Engineer: The target is a DUF2147 domain-containing protein from Pseudomonadota, with this sequence: MRAIQTFALLAAILPSLALAQASPVGRWKTIDDETGKVKSIVEITESGGKLRGQVVEILQSDRGPNPTCDKCKGANKDKPIKGMTILWDLVQGGDGWEGGTILDPAKGKTYRSKAKLIDANRLGVSGCVAFICREQVWVRE

The starting nanobody, numbered sequentially along its chain, is: QVQLVETGGGLVQPGGSLRLSCTASGFTVIKKNMTWYRQAPGKQRELVAVIYSGGGRTNYTDSVRGRFTISRDNTKNMVYLQMNSLKPEDTAVYYCNVFMDDSWGQGTQVTVSS

The two are predicted to dock like this:
Amino acid sequence: MRAIQTFALLAAILPSLALAQASPVGRWKTIDDETGKVKSIVEITESGGKLRGQVVEILQSDRGPNPTCDKCKGANKDKPIKGMTILWDLVQGGDGWEGGTILDPAKGKTYRSKAKLIDANRLGVSGCVAFICREQVWVRE
Amino acid sequence: QVQLVETGGGLVQPGGSLRLSCTASGFTVIKKNMTWYRQAPGKQRELVAVIYSGGGRTNYTDSVRGRFTISRDNTKNMVYLQMNSLKPEDTAVYYCNVFMDDSWGQGTQVTVSS
Repeated sequence: MRAIQTFALLAAILPSLALAQASPVGRWKTIDDETGKVKSIVEITESGGKLRGQVVEILQSDRGPNPTCDKCKGANKDKPIKGMTILWDLVQGGDGWEGGTILDPAKGKTYRSKAKLIDANRLGVSGCVAFICREQVWVRE
Repeated sequence: QVQLVETGGGLVQPGGSLRLSCTASGFTVIKKNMTWYRQAPGKQRELVAVIYSGGGRTNYTDSVRGRFTISRDNTKNMVYLQMNSLKPEDTAVYYCNVFMDDSWGQGTQVTVSS
């Protein structure tokens, strides 16, 4: 009489590698092009298919700890830069996000804007005049 | 303090050439995106050419591509606009500037007239 060997089948549960698609949503360090220092933290959120970016922290300021937008027009004039919306109306298109507006609160100037993820932790944010753009790289917090 | 002084404008016949110069002080031109703009009478100021910081890649508005050349001299801290095959529609005051900066010089008048 031979004993029956029962093979227990161990189902290997392989973790499903979810392909997380990187998103511009989140908190981003803005970098001073001249010094390489982090100037601020901007939080990007999405609502109705549009991105907006709000300054949530000021880390470096030549104008003291609570700078205001003294060169802004309209509703932003003389308002604190902390809490200010500086990026809005970006919609997905092309290889990233486009059709938006960016405010430079130091100059009170707005520009057409586009953005693209360089990778999961680097966001190229551009301001454009006519056929010329200037890209700044923001770094995920 | 940023200062920009444009020179080299003048009266020239159609098909002629001019070289504009921009003397920069208060910053280093190689570190900035340097531009030329022009403003014709009764028109808005328009971007003409750019030379990018660092490696010096260039771009132009379509109406001047192939006729105008932007360049810089980093040792003299100057930016140039070589304008060839000039046309009456190139008549304007020409300004150099740092891209996205509000500091403007007086400009230099270019008049292309037969």

Analyst: All the structures and binding effects we discuss are computed, and none is measured.

Engineer: What happens when the binder takes N59G, D101G and D102L together?

Analyst: In CDR2, N59 rests against target F131. In CDR3, D101 grazes target K107 and D102 forms a salt bridge with target K109. Predicted binding is greatly reduced, and no reliable pose emerges. Removing a packing side chain and two negative charges near lysines could all contribute.

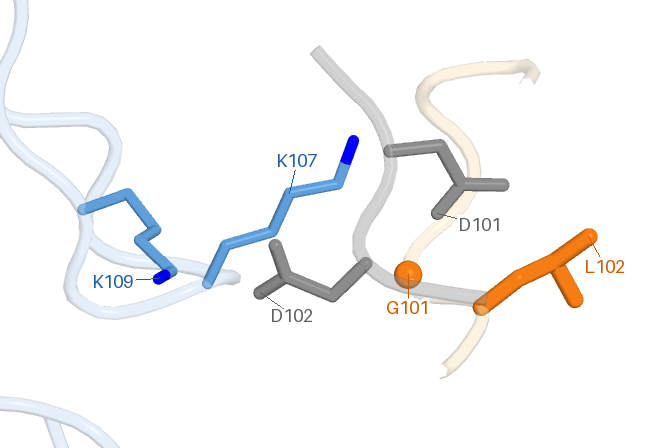
Binder D102L and D101G are overlaid on the earlier pose near target K107 and K109, with old side chains gray, new ones orange and target residues blue. In every panel, a dashed line is a polar contact in that particular model; the text goes by what most predictions agree on, which may be fewer bonds.

Engineer: How about F99Y with D102P?

Analyst: Binder F99, in CDR3, lies against target V129, I132 and R134, while D102 pairs with K109. The pair is computed to be strongly unfavorable, leaving the pose uncertain. Tyrosine may push a hydroxyl into a largely nonpolar patch, and proline both removes the charge and constrains the loop.

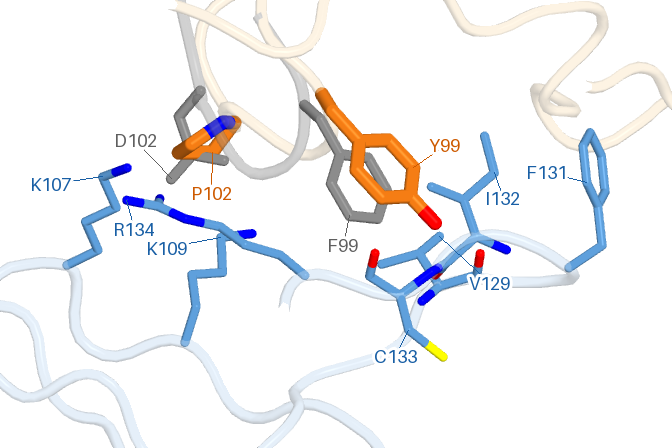
Binder F99Y and D102P are overlaid on the earlier pose near target K109, V129, I132 and R134.

Engineer: And the combination of Y52W, F99M and D102Q?

Analyst: Binder Y52, in CDR2, touches target I132, which F99 also covers, and D102 holds the K109 salt bridge. Predicted binding is sharply reduced, with no dependable placement. Reshaping two side chains around I132 might spoil the fit, but the lost charge is just as plausible a cause.

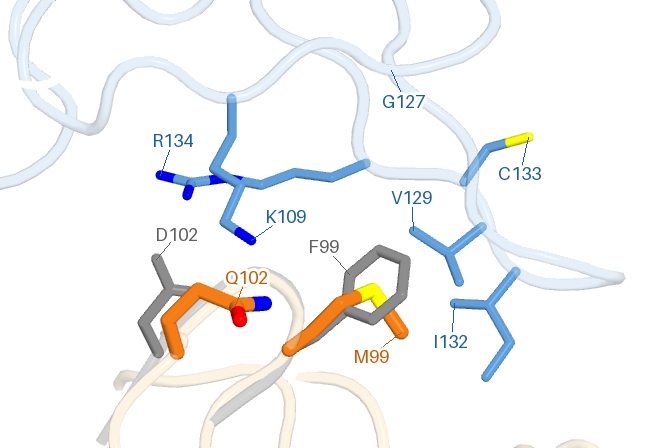
Binder F99M and D102Q are overlaid on the earlier pose near target K109, V129, I132 and R134.

Engineer: What do I30E, K32Y and G54Y do?

Analyst: Binder K32, in CDR1, makes a salt bridge with target E34. Neither I30 in CDR1 nor G54 in CDR2 has a lasting target contact. This variant is computed to be unfavorable, and its pose is unresolved. Tyrosine cannot keep the charge pair, though the three effects can't be separated.

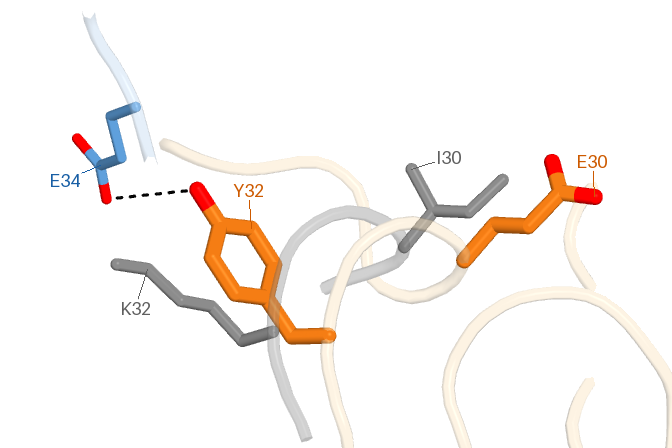
Binder K32Y and I30E are shown with target E34.

Engineer: What about D101E alone?

Analyst: Binder D101 only just reaches target K107. Predicted binding is essentially unchanged. The longer glutamate does form a salt bridge with K107, but the cost of shedding water and ordering flexible side chains may cancel the gain. The starting design remains the running best.

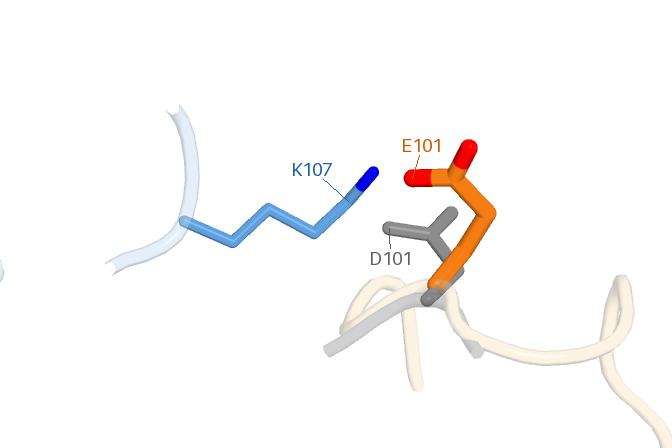
Binder D101E is shown with target K107.

Engineer: And D102Q by itself?

Analyst: Here the only side chain replaced is the binder aspartate paired with target K109. The replacement is computed to be highly unfavorable, and no trustworthy pose is found. Glutamine stays polar but is neutral, so it probably gives up the attraction without supplying anything in return.

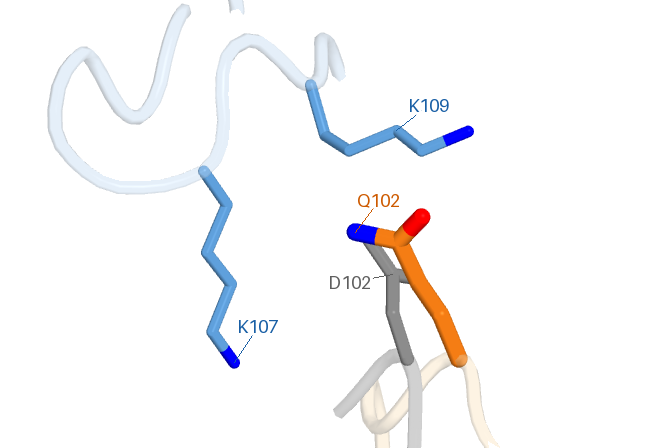
Binder D102Q is shown with target K107 and K109.

Engineer: How does F99L fare with D102N?

Analyst: The binder's F99 ring covers target V129, I132 and R134, and D102 bridges to K109. Predicted binding is reduced by a wide margin, without a settled pose. Asparagine keeps aspartate's shape but not its charge, and leucine offers less surface than phenylalanine. Either could be responsible.

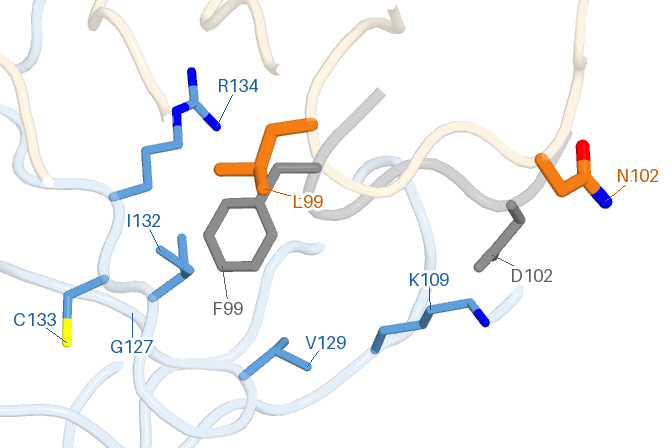
Binder F99L and D102N are shown with target K109, V129, I132 and R134.

Engineer: Suppose F99L comes with Y52F instead.

Analyst: Both original binder rings lie against target I132, with F99 also reaching V129 and R134. This too is computed to be very unfavorable, and the pose is uncertain. D102 is intact, so these replacements suffice to cause the loss. I suspect the missing ring at 99, but the hydroxyl of Y52 goes with it.

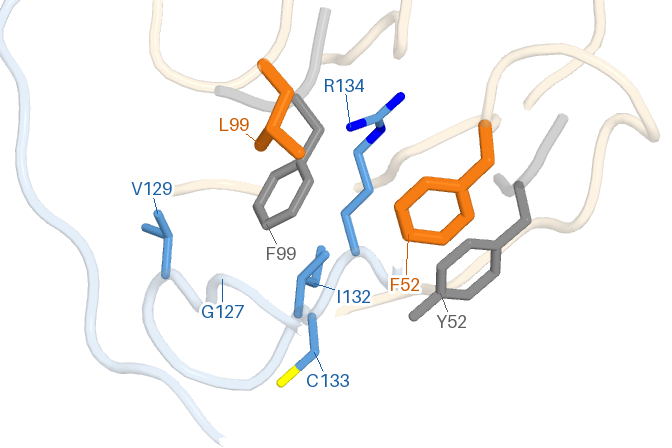
Binder F99L and Y52F are shown with target V129, I132 and R134.

Engineer: What does M100L do?

Analyst: Binder M100, in CDR3, nestles against target Y111, G127 and R134, and makes a backbone hydrogen bond to K107. Predicted binding is greatly reduced, with no convincing pose. Both residues are nonpolar, so shape is the likely issue: slender, flexible methionine may fit over G127 where branched leucine cannot.

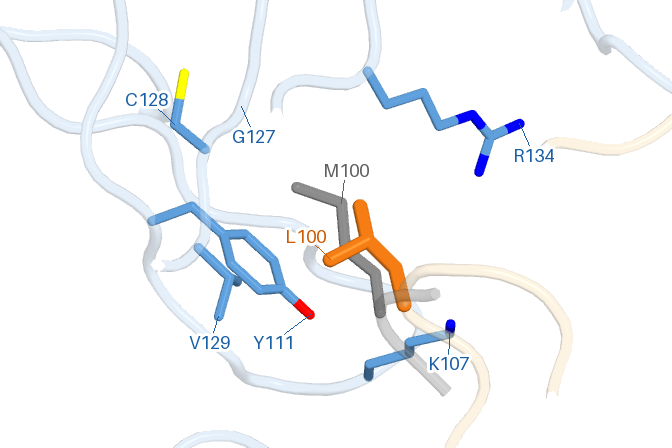
Binder M100L is shown with target K107, Y111, G127 and R134.

Engineer: What happens with D101E and D102W together?

Analyst: Binder D101 brushes target K107, and D102 has its salt bridge with K109. Predicted binding is improved, making this the running best. E101 forms a salt bridge with K107, while W102 lies against K109, Y111 and V129 and hydrogen bonds to Y111. M100 loses its backbone bond to K107.

Since D101E alone changes little, tryptophan probably supplies the gain, though it may need E101 beside it. Its broad ring seems to repay the lost charge in a way glutamine cannot.

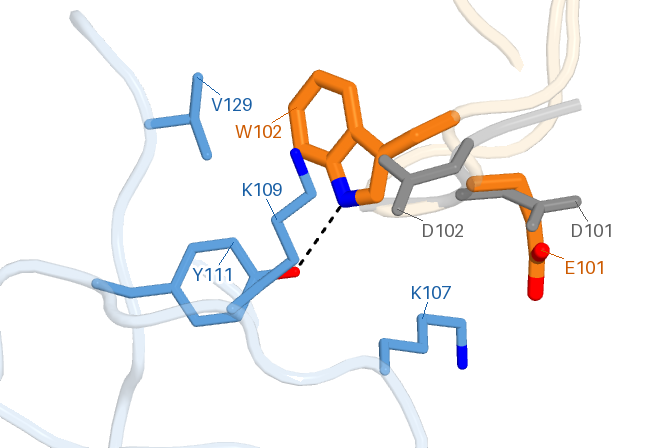
Binder D102W and D101E are shown with target K107, K109, Y111 and V129.

Engineer: With those two kept, what does K32Y do?

Analyst: Binder K32 still pairs with target E34. The replacement is computed to be strongly unfavorable, and the binder has no reliable placement. In this particular design, tyrosine apparently offers nothing to make up for the salt bridge.

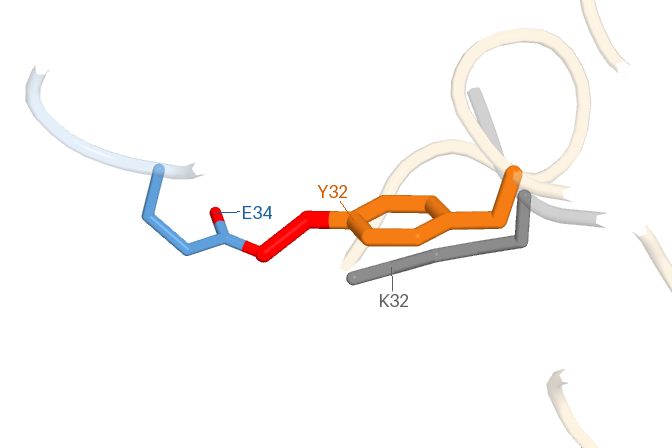
Binder K32Y is shown with target E34.

Engineer: And the neighboring replacement, N33Y?

Analyst: Binder N33, in CDR1, makes only glancing contact with target R134. With tyrosine, predicted binding is improved, and Y33 joins the running best. The ring settles against R134, although binder Y52 loses its contact with I132. An aromatic face suits arginine's flat, charged end, which plausibly explains the gain.

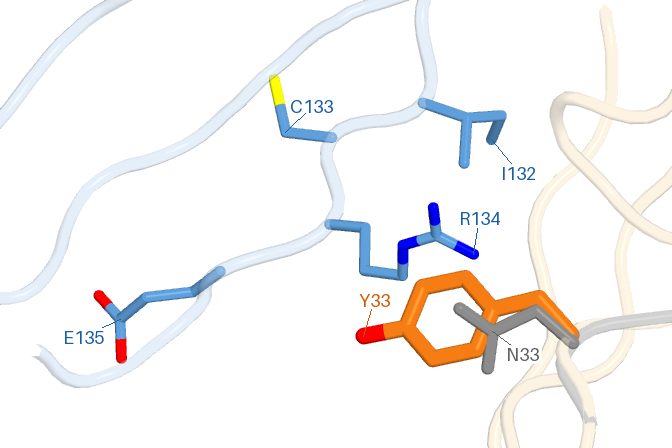
Binder N33Y is shown with target I132, C133, R134 and E135.

Engineer: What about adding I30E to that design?

Analyst: Binder I30 has no persistent contact with the target. Predicted binding is about the same, so the replacement isn't kept. Glutamate finds no partner either, suggesting that this position lies outside the interface.

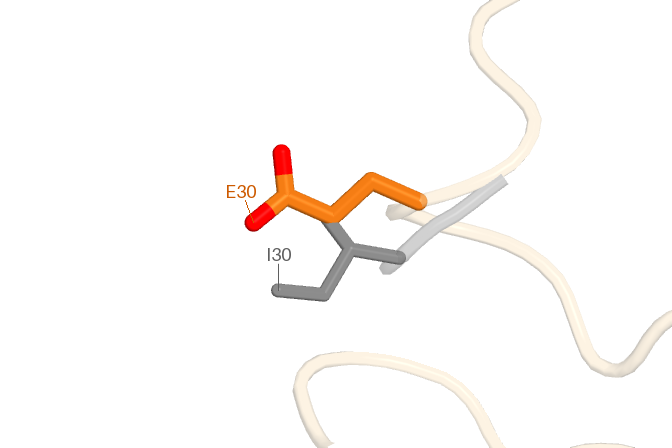
Binder I30E is shown, with no target residue close enough to draw.

Engineer: How do K32Y, S53N and G55T fare together?

Analyst: Binder K32 bridges to target E34, while S53 and G55 in CDR2 have no steady partners. Predicted binding is effectively unchanged, and the running best stands. Y32 only skims E34, and N53 and T55 stay clear of the target. The salt bridge now looks dispensable, perhaps because Y33 anchors CDR1, though the CDR2 replacements could also compensate.

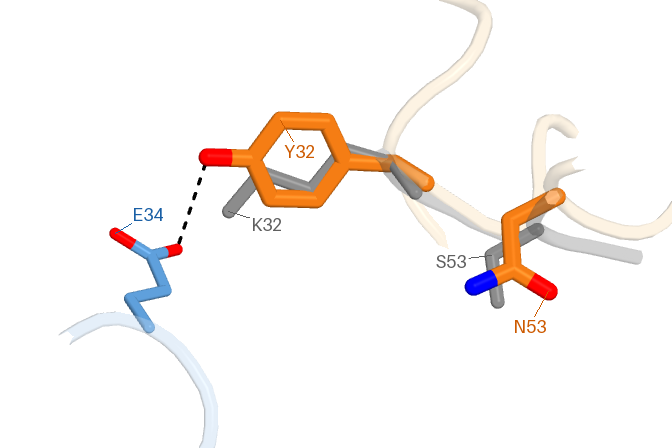
Binder K32Y and S53N are shown with target E34.

Engineer: And I30E with K32Y and Y33W?

Analyst: Binder I30 has no regular partner, K32 pairs with target E34, and Y33 rests on R134. The combination is computed to be favorable, and all three enter the running best. E30 still makes no steady contact and Y32 hardly meets E34, but W33 spreads across I132, C133 and R134. That wider coverage is the likeliest reason, although no variant isolates it.

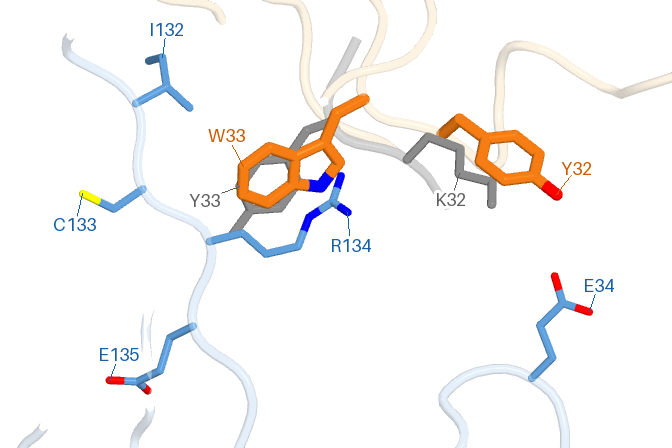
Binder Y33W and K32Y are shown with target E34, I132, C133, R134 and E135.

Engineer: What if that design takes E30R, E101D and W102D?

Analyst: Binder E30 is away from the target, E101 pairs with K107, and W102 contacts K109, Y111 and V129. Predicted binding is reduced. R30 finds no partner, D101 merely grazes K107, and D102 touches K109 without regaining its original salt bridge. Losing tryptophan's packing and its hydrogen bond to Y111 probably matters most, though the other replacements may contribute.

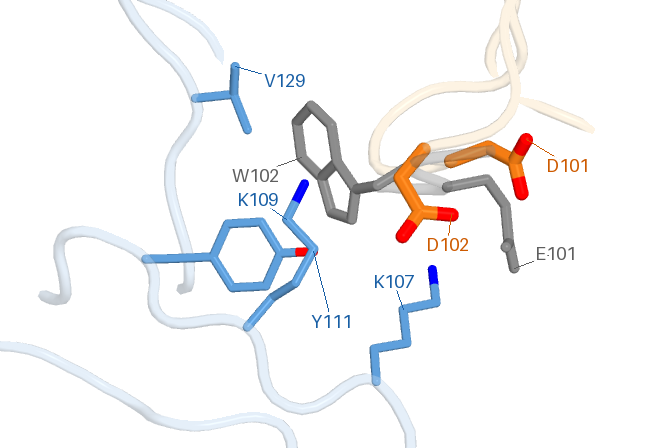
Binder W102D and E101D are shown with target K107, K109, Y111 and V129.

Engineer: Which design comes out best overall?

Analyst: The one carrying I30E, K32Y, N33W, D101E and D102W. Its predicted binding is greatly improved over the start, and its interface is modelled with confidence. Its sequence is: QVQLVETGGGLVQPGGSLRLSCTASGFTVEKYWMTWYRQAPGKQRELVAVIYSGGGRTNYTDSVRGRFTISRDNTKNMVYLQMNSLKPEDTAVYYCNVFMEWSWGQGTQVTVSS

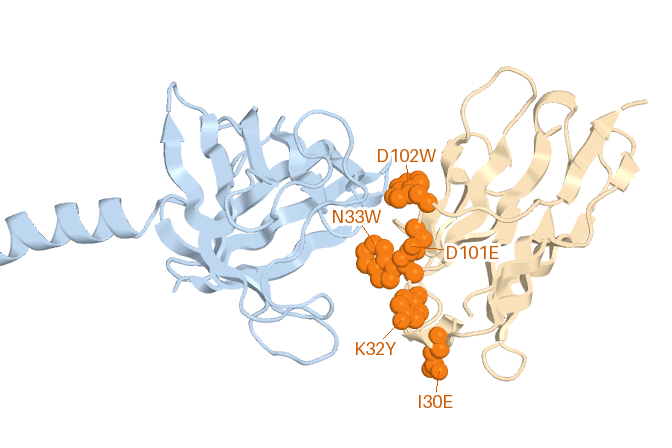
The final complex has the target in pale blue, the binder in pale orange and side chains that differ from the start as orange spheres.

Engineer: So what does this target want from a binder?

Analyst: The predictions favor broad, mostly aromatic coverage of the target's strands. That means tryptophan at binder 102 against target K109, Y111 and V129, and an aromatic ring at binder 33 against R134, with tryptophan also reaching I132 and C133. Between them, binder F99 covers V129, I132 and R134, and M100 fits against Y111, G127 and V129. Binder E101 reaches target K107, though it adds little alone. Binder L47, V50, N59 and T61 surround the target's protruding F131 and I132.

The predictions argue against branched leucine at binder 100 and against trading the aspartate at 102 for glutamine. Leucine, proline and asparagine at 102 also fare poorly, as does every replacement of F99, but those appear only in combinations. Binder 30 seems tolerant, while K32 is best kept unless the design has other support, such as an aromatic ring at 33.